Target, a phage repressor protein from Veillonella: MDVQALKAKILSCGYNIVEFSDRVGIDRSTFYRRLDKDGNNFTIEEALRIKAVLSLTDSEAYSIFLSK

Starting antibody Fv, numbered sequentially along each chain: VH: QVQLQESGPGLVKPSETLSLTCTVSGGSITENGNTWGWIRQPPGKGLEWIGSIYSNLRINYNPSLKSRVTISVDTSKNQFSLKMNSMTAADTAVYYCARFRFTLIYDSDNYNYLYEAYWGQGTLVTVSS VL: QSALTQPPSVSGAPGQRVAISCTGSSANIGGGYNVHWYQQLPRTAPKLLIYGNNKRPSGVPDRFSGSQSGTSASLVITGLQPEDEADYFCQSVEDNPVQRVFGTGTKVTVL

A model of the two together, with the target as the first chain:
């Protein structure tokens, strides 16, 4: 997945990473570990919550989570 | 094409409150991907970000200014505004409103990032007695 | 709280190459946050010149290029033209707290 795009989208919605992790219901240290692993460990449920909170289009969600 | 126009007084007395409005045309403040910012530039100096309002209506402020700045939005008028309390001579600057937009796009066989920045013309605010 | 350092000025003759550095930290450029570059002509608003470290908006000539490495970024202008005489600002972001951070600015003089 595209970690830089995810971080950019989080910031473009006005969240810091800590606030965002709380909003999506992922522990902050867990969220940072997911980012450090190129985001490959996000579950489908986590990705769907991220998509909802960021109001991602299907194309944007594909670009972040499913591209490569 | 999005266009932004700052409006407000060009002269403010020391200790008074600056009030500026940015009128947006050619796009909606709440359109996903948009970030609406206030930036200032003292004469002959660099750019200082004051704060931003996002399409989800969240607001972030420059920490050094946060205690005296309020940004607000009127979605029905497609406007966003800046109030800055306790103005001093050091606050004399050109004040810009701006639209920043980060979009992820799928282009044929490629994924691209699109970033856009459109600035108003700016308005000079002088703090003087 | 400007966090990005640029040289105050650079100069070159028409047709030459100039480079402008933008030095940040692990909190911004080194944290994987993109660098954008703005051109500001005298008495005008900044205009986006480079985004996402190295991408050009439509209408920006290919003699403008950007790069990023580590905690720093660079803007290179090749084939310098008289109309390139302007101020150039880099910009990045930080997330703790969320803020936009601008470079100190570089005046490009065409000799």
């Amino acid at each position: 997945m595209d970690v830089q795009a995810l971080k950019a989208k989080i910031l473009s919605c006005g969240y810091n990473i800590v606030e965002f992790s709380d909003r999506v219901g992922i522990d902050r240290s867990t969220f940072y570990r997911r980012l450090d692993k190129d985001g490959n460990n996000f579950t489908i449920e986590e990705a769907l919550r991220i998509k909802a909170v960021l109001s991602l289009t299907d194309s944007e969600a594909y670009s972040i989570f499913l591209s490569k | 094409q999005v266009q932004l126009q700052e409006s407000g007084p060009g002269l403010v007395k020391p200790s008074e409150t600056l009030s500026l409005t940015c009128t947006v045309s050619g796009g909606s403040i709440t359109e996903n991907g948009n970030t609406w910012g206030w930036i200032r530039q003292p004469p002959g100096k660099g750019l200082e970000w004051i704060g931003s309002i996002y399409s989800n209506l969240r607001i972030n402020y420059n920490p050094s200014l946060k205690s005296r700045v309020t940004i607000s939005v009127d979605t029905s008028k497609n406007q966003f505004s800046l109030k800055m309390n306790s103005m001093t001579a050091a606050d004399t600057a050109v004040y810009y409103c701006a639209r920043f937009r980060f979009t992820l796009i799928y282009d044929s066989d490629n994924y691209n990032y699109l970033y856009e920045a459109y600035w108003g013309q700016g308005t000079l605010v002088t703090v003087s007695s | 709280q400007s966090a990005l350092t640029q040289p105050p000025s650079v100069s070159g003759a028409p047709g030459q190459r100039v480079a402008i550095s933008c030095t940040g930290s692990s909190a911004n450029i080194g944290g994987g946050y993109n660098v954008h570059w703005y051109q500001q002509l005298p008495r005008t608003a900044p205009k986006l010149l480079i985004y996402g470290n190295n991408k050009r908006p439509s209408g920006v000539p290919d003699r403008f290029s950007g790069s990023q490495s580590g905690t720093s970024a660079s803007l290179v202008i090749t084939g310098l033209q008289p109309e390139d005489e302007a101020d150039y600002f880099c910009q990045s972001v930080e997330d703790n707290p969320v803020q936009r951070v601008f470079g100190t600015g570089t005046k490009v003089t065409v000799l």

The site comprised the target helix spanning Gln4 to Cys13, the Gly14–Asn16 loop after it, and a second patch from Leu54 to Ser67. CDR-H2 met the end of the helix and the loop, CDR-H3 reached both the helix and the second patch, and the light chain lay against target Lys7, Leu11 and Asn16. All structures and outcomes here were computed, and none was measured.

## Variant 1

Heavy-chain Tyr54Pro/light-chain Asp95Pro replaced a CDR-H2 ring lying against target Ser12, Cys13 and Gly14, and a CDR-L3 acid grazing target Leu11, Asn16, Ile17 and Tyr32. The pair was predicted to be severely damaging. No reliable pose emerged, and either proline may have distorted its loop.

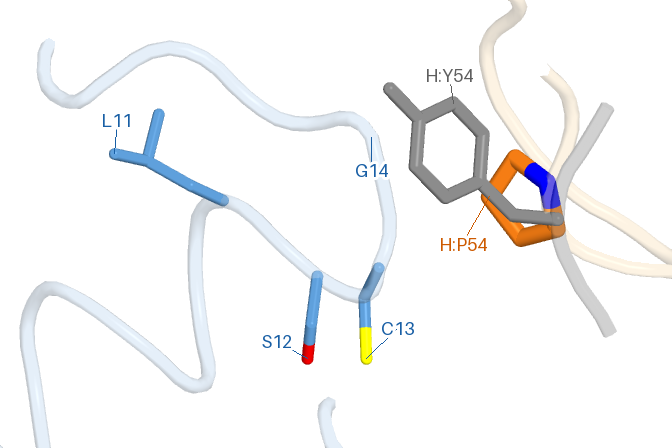
Heavy-chain Tyr54Pro laid onto the earlier pose beside target Leu11 to Gly14, with the old side chain gray, the new one orange and the target blue. Here and below, any dashes link polar atoms that lie close in one sampled model; the text follows the consensus of the predictions, so the two can differ.

## Variant 2

Light-chain Val98Pro altered a CDR-L3 residue resting on target Leu11 and Asn16. The calculation disfavored it. Proline kept only Asn16, so losing nonpolar contact with Leu11 may have been the cost.

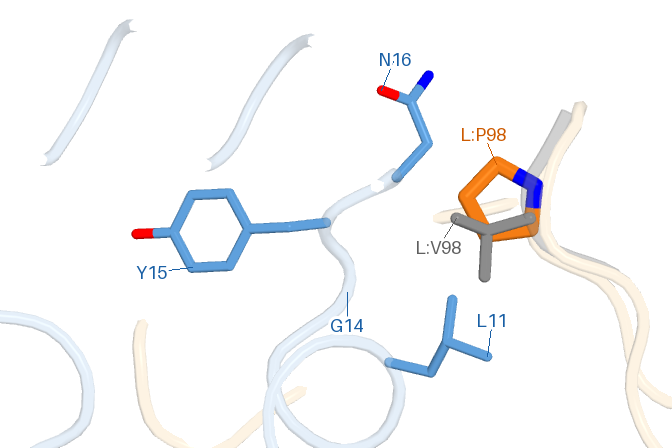
Light-chain Val98Pro with target Leu11, Gly14, Tyr15 and Asn16.

## Variant 3

In heavy-chain Asn32Trp/Leu104Val, the CDR-H1 asparagine had hydrogen-bonded to the backbone of target Ser55, and the CDR-H3 leucine had touched target Glu60 and Ile64. The variant was superior by the score and became the working design. Tryptophan lay against Leu54 and Ser55 and bonded to the Leu54 backbone, while valine retained Glu60. The broad ring plausibly buried more surface, but neither edit was tested alone.

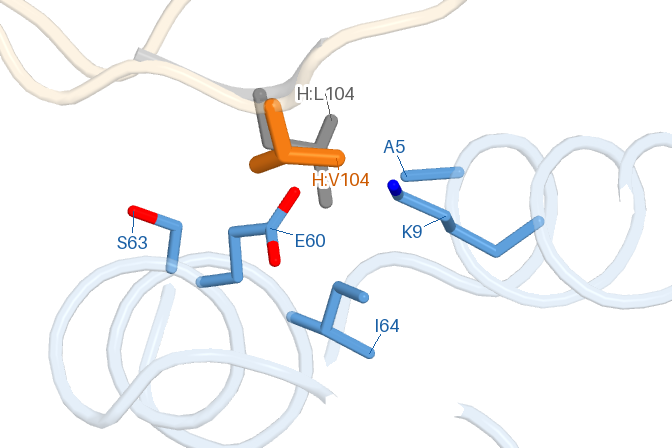
Heavy-chain Leu104Val with target Ala5, Lys9, Glu60, Ser63 and Ile64.

## Variant 4

Heavy-chain Tyr54Met/light-chain Asn34Thr exchanged the ring over target Ser12 to Gly14 and a CDR-L1 amide hydrogen-bonded to target Gln4. Together they were predicted to be deleterious. Methionine reached only Cys13, and threonine scarcely met Gln4. Either thinned contact could account for the result.

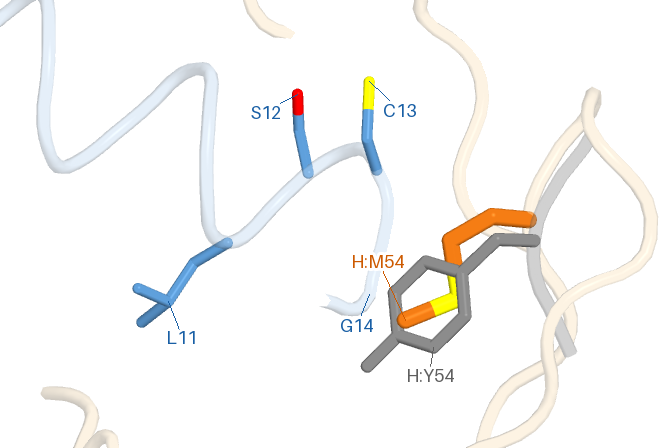
Heavy-chain Tyr54Met with target Leu11 to Gly14.

## Variant 5

Heavy-chain Trp32Tyr put a smaller aromatic where tryptophan had met target Leu54 and Ser55. It was predicted to be neutral, and tryptophan stayed. Tyrosine hydrogen-bonded to target Lys9 and Glu60 and lay against Ser55 and Glu60, apparently an even trade for Leu54.

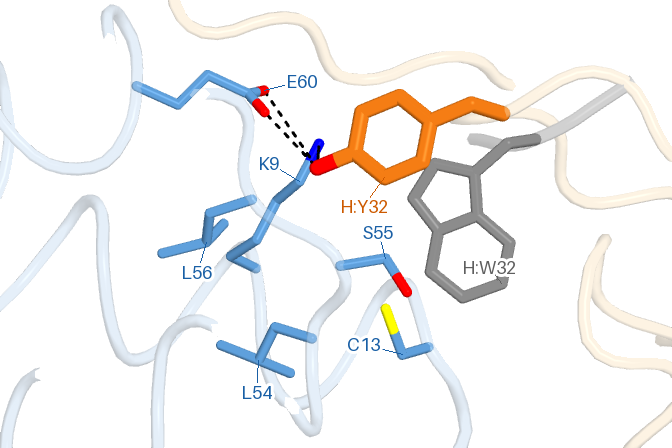
Heavy-chain Trp32Tyr with target Lys9, Leu54, Ser55 and Glu60.

## Variant 6

Light-chain Asn34Asp placed a charge on the residue that touched and hydrogen-bonded to target Gln4. The calculation favored it, and it was carried forward. Aspartate kept both interactions. Heavy-chain Tyr106 gained contacts with target Tyr62 and Ser63, while heavy-chain Trp32 lost target Leu54. A carboxylate may accept the glutamine's hydrogen bond more strongly, though the contacts alone did not settle the cause.

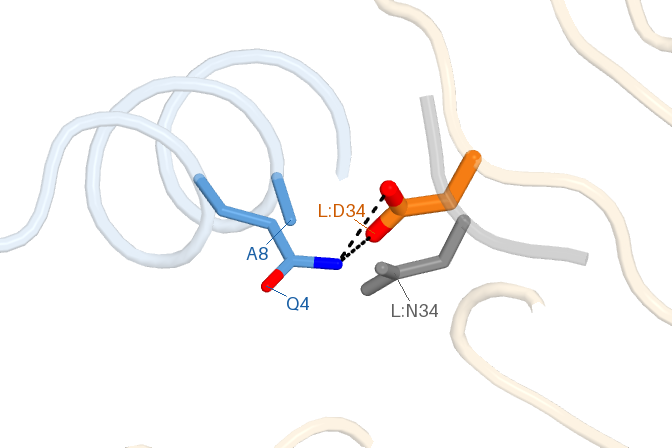
Light-chain Asn34Asp with target Gln4 and Ala8.

## Variant 7

Light-chain Tyr33Phe removed the hydroxyl from a CDR-L1 ring lying against target Lys7 and Leu11. The edit was predicted to be tolerated, without a gain, and was not kept. Phenylalanine touched only Leu11, suggesting that the hydroxyl and the Lys7 contact mattered little.

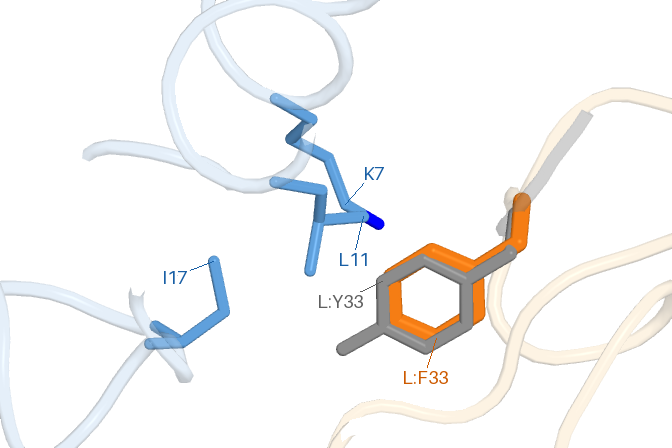
Light-chain Tyr33Phe with target Lys7, Leu11 and Ile17.

## Variant 8

Light-chain Asp95Lys reversed the charge of a residue that now touched target Asn16 and bonded to the Ile17 backbone. By the score it was far inferior, and no dependable pose was found. Ile17 begins a helix, where exposed backbone NH groups would be expected to suit an acid and not a lysine.

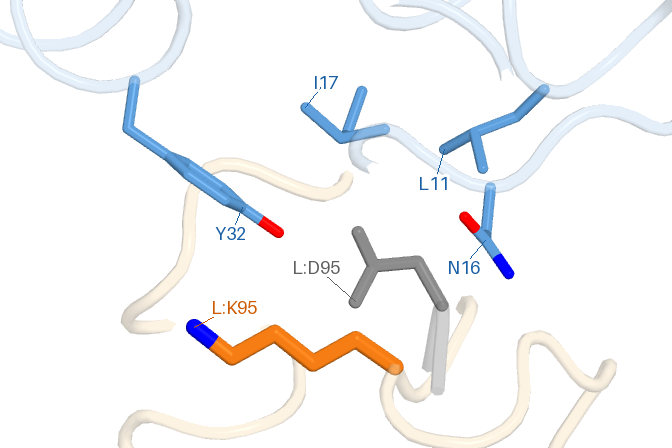
Light-chain Asp95Lys laid onto the earlier pose beside target Leu11, Asn16, Ile17 and Tyr32.

## Variant 9

Light-chain Lys55Gln neutralized a CDR-L2 residue that only brushed target Gln4. It was predicted to be damaging. Glutamine made no lasting target contact, and heavy-chain Asn112 lost its hydrogen bond to Gln4, so the effect may have been indirect.

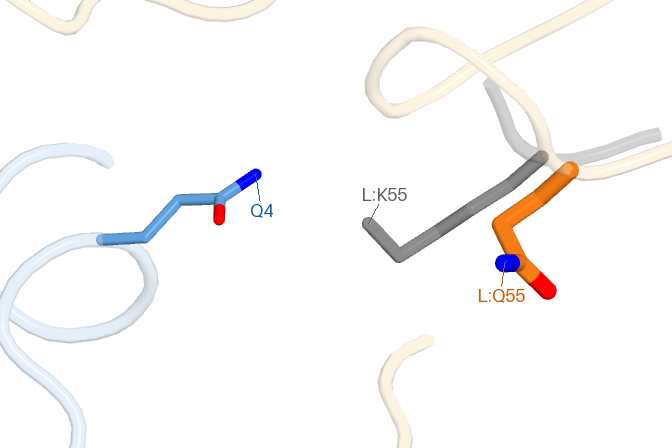
Light-chain Lys55Gln with target Gln4.

## Variant 10

Heavy-chain Phe102Leu shrank a CDR-H3 side chain set against target Ala8, Lys9 and Ser12. Predicted to be beneficial, it joined the working design. Leucine kept those contacts and added a backbone hydrogen bond to Lys9. Heavy-chain Val104 now reached target Ala5, and heavy-chain Tyr113 reached target Ala8, suggesting that less bulk let the loop settle closer to the helix.

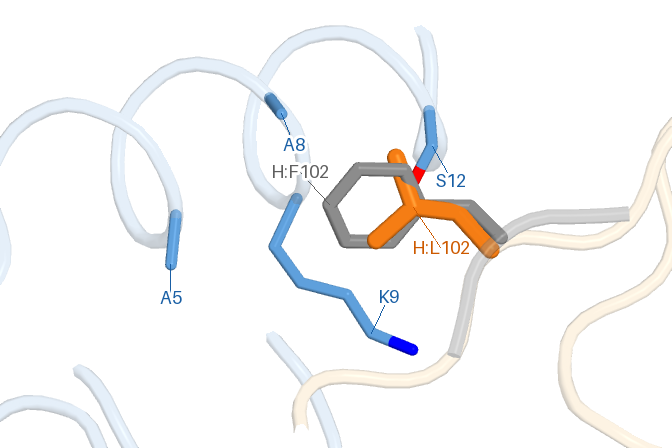
Heavy-chain Phe102Leu with target Ala5, Ala8, Lys9 and Ser12.

## Variant 11

Light-chain Tyr33Asn swapped the ring touching target Leu11 for a small amide. The calculation showed no real preference, so tyrosine remained. Asparagine still met Leu11, implying that this contact did not need an aromatic.

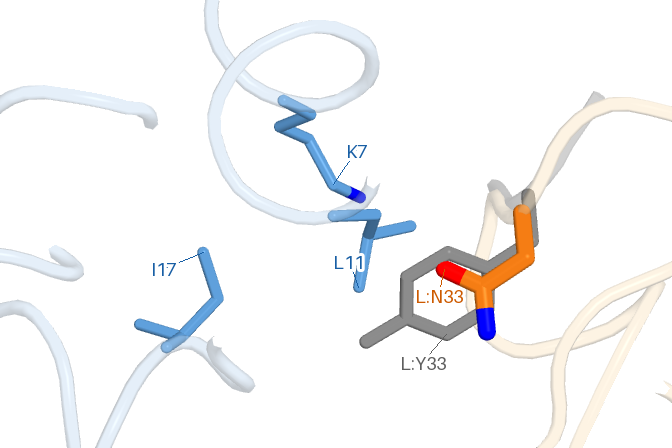
Light-chain Tyr33Asn with target Lys7, Leu11 and Ile17.

## Variant 12

Light-chain Asp95Tyr introduced a ring where aspartate had touched target Asn16 and made a backbone hydrogen bond with it. This was strongly disfavored by the calculation. Tyrosine lay against target Leu11 and Ile17 instead. Nonpolar contact apparently could not replace the acid and its hold on Asn16.

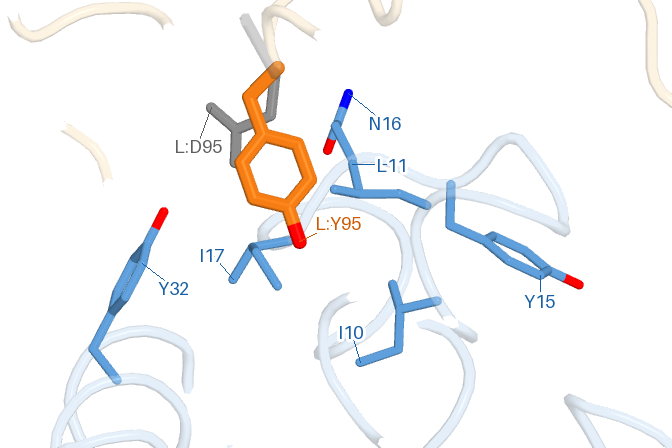
Light-chain Asp95Tyr with target Leu11, Asn16, Ile17 and Tyr32.

## Variant 13

Heavy-chain Tyr54Arg/light-chain Asn53Gln changed the ring covering target Ser12 to Gly14 and a CDR-L2 residue at the fringe of target Gln4. The pair was predicted to be highly deleterious, and the complex could not be placed reliably. Losing the ring seemed the likelier cause, given its broader contact, but the edits were not separated.

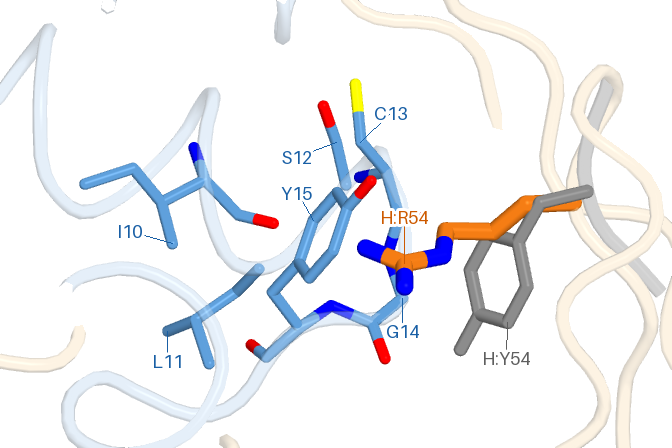
Heavy-chain Tyr54Arg laid onto the earlier pose beside target Ile10 to Tyr15.

## Variant 14

Light-chain Tyr33Phe was revisited, now with heavy-chain Leu102 in place and the tyrosine touching only target Leu11. It was level with the working design by the score and was set aside. Phenylalanine preserved the contact, and the hydroxyl again appeared dispensable.

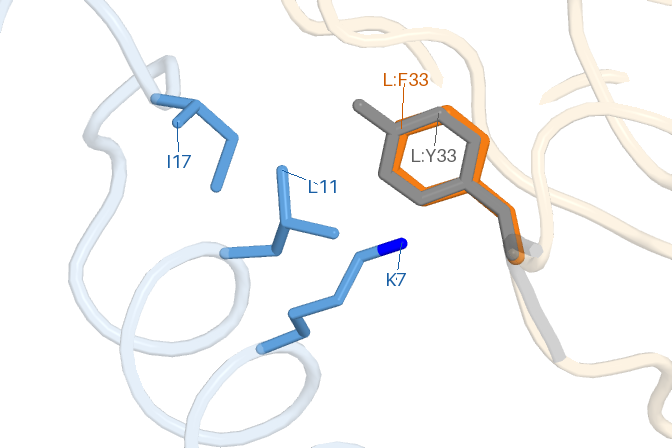
Light-chain Tyr33Phe with target Lys7, Leu11 and Ile17.

## Variant 15

Light-chain Asp95Glu lengthened the acid beside target Asn16. The prediction was neutral, and aspartate was retained. Glutamate kept the Asn16 interactions, touched target Ile17 and bonded to its backbone. Set beside lysine and tyrosine, this suggested that negative charge mattered more than exact length.

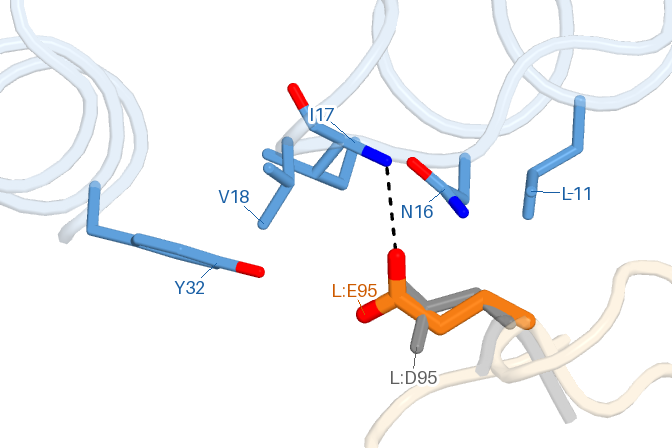
Light-chain Asp95Glu with target Leu11, Asn16, Ile17 and Tyr32.

## Variant 16

Heavy-chain Leu102Pro/Tyr113Lys replaced the CDR-H3 leucine on target Ala8, Lys9 and Ser12 and the tyrosine on target Gln4 and Ala8. The variant was far inferior by the score. Proline kept only Ser12, and the backbone bond to Lys9 vanished. Lysine formed a salt bridge with target Asp2 and touched Ala5 and Ser63, but heavy-chain Val104 lost its contacts with target Ala5 and Lys9. Either edit may have unseated the loop.

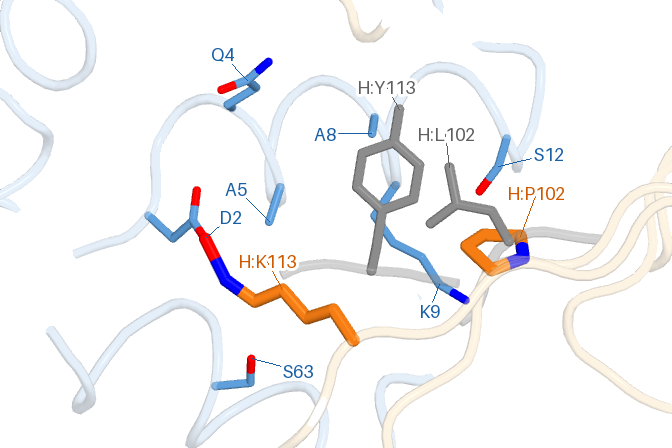
Heavy-chain Leu102Pro/Tyr113Lys with target Asp2, Gln4, Ala5, Ala8, Lys9, Ser12 and Ser63.

## Variant 17

Heavy-chain Arg58Pro/light-chain Asp95Ser removed two charges. The CDR-H2 arginine had bonded to the target Gly14 backbone, lain against Tyr15 and paired with Glu19, while the aspartate had held target Asn16. The calculation heavily disfavored the combination and gave no trustworthy pose. Both edits probably loosened the hold around the same target loop, in unknown shares.

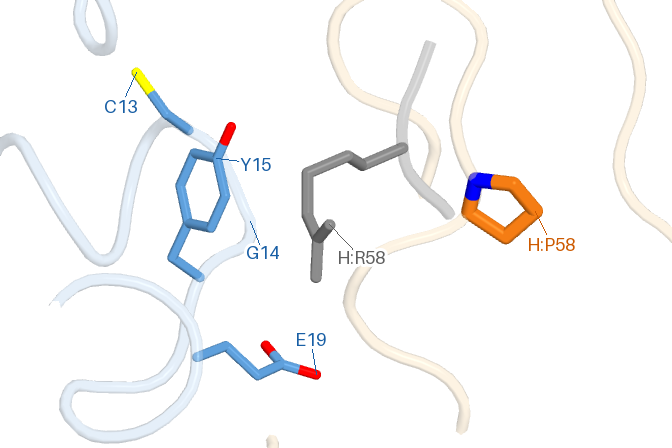
Heavy-chain Arg58Pro laid onto the earlier pose beside target Cys13, Gly14, Tyr15 and Glu19.

## Variant 18

Heavy-chain Tyr113His/light-chain Gly31Ala altered the ring on target Gln4 and Ala8 and a CDR-L1 glycine whose backbone bonded to target Lys7. The pair was predicted to be deleterious. Histidine had no stable target contact, alanine only grazed Lys7, and heavy-chain Asn112 lost target Asp2 and Gln4. The start of the helix appeared less firmly held, through either edit or both.

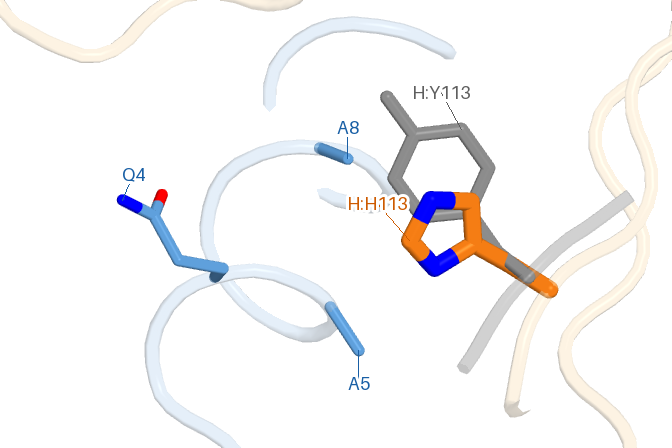
Heavy-chain Tyr113His with target Gln4, Ala5 and Ala8.

## The final design

The best design was variant 10, carrying heavy-chain Asn32Trp/Phe102Leu/Leu104Val and light-chain Asn34Asp. It was far superior to the start by the score, and its interface was predicted with confidence.

Final sequence: VH: QVQLQESGPGLVKPSETLSLTCTVSGGSITEWGNTWGWIRQPPGKGLEWIGSIYSNLRINYNPSLKSRVTISVDTSKNQFSLKMNSMTAADTAVYYCARFRLTVIYDSDNYNYLYEAYWGQGTLVTVSS VL: QSALTQPPSVSGAPGQRVAISCTGSSANIGGGYDVHWYQQLPRTAPKLLIYGNNKRPSGVPDRFSGSQSGTSASLVITGLQPEDEADYFCQSVEDNPVQRVFGTGTKVTVL

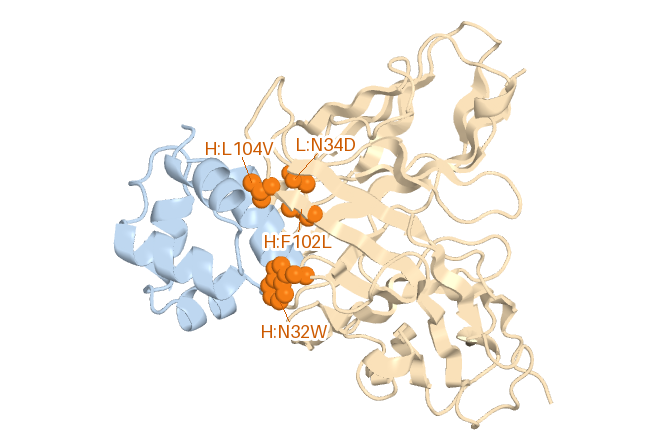
The final complex, with the target pale blue, the binder pale orange and the side chains that differ from the start as orange spheres.

## What this target wants

Along the target helix, the predictions favored a close fit from CDR-H3, with leucine over phenylalanine at heavy-chain 102, flanked by Val104 and Tyr113. Target Gln4 was best met by aspartate at light-chain 34, and light-chain Lys55 was preferred to glutamine. Beside target Ser55, tryptophan and tyrosine served equally at heavy-chain 32.

Around the target loop, the predictions favored an acid at light-chain 95, either aspartate or glutamate, and valine over proline at light-chain 98. They also supported keeping the ring of heavy-chain Tyr54 over target Ser12 to Gly14 and the salt bridge from heavy-chain Arg58 to target Glu19, although these residues, like Tyr113 and light-chain Gly31, were changed only in paired edits.

Light-chain 33 was permissive, accepting phenylalanine or asparagine against target Leu11. The changes the predictions most clearly argued against were lysine or tyrosine at light-chain 95 and proline in the contacting loops, which was disfavored in every variant that introduced it.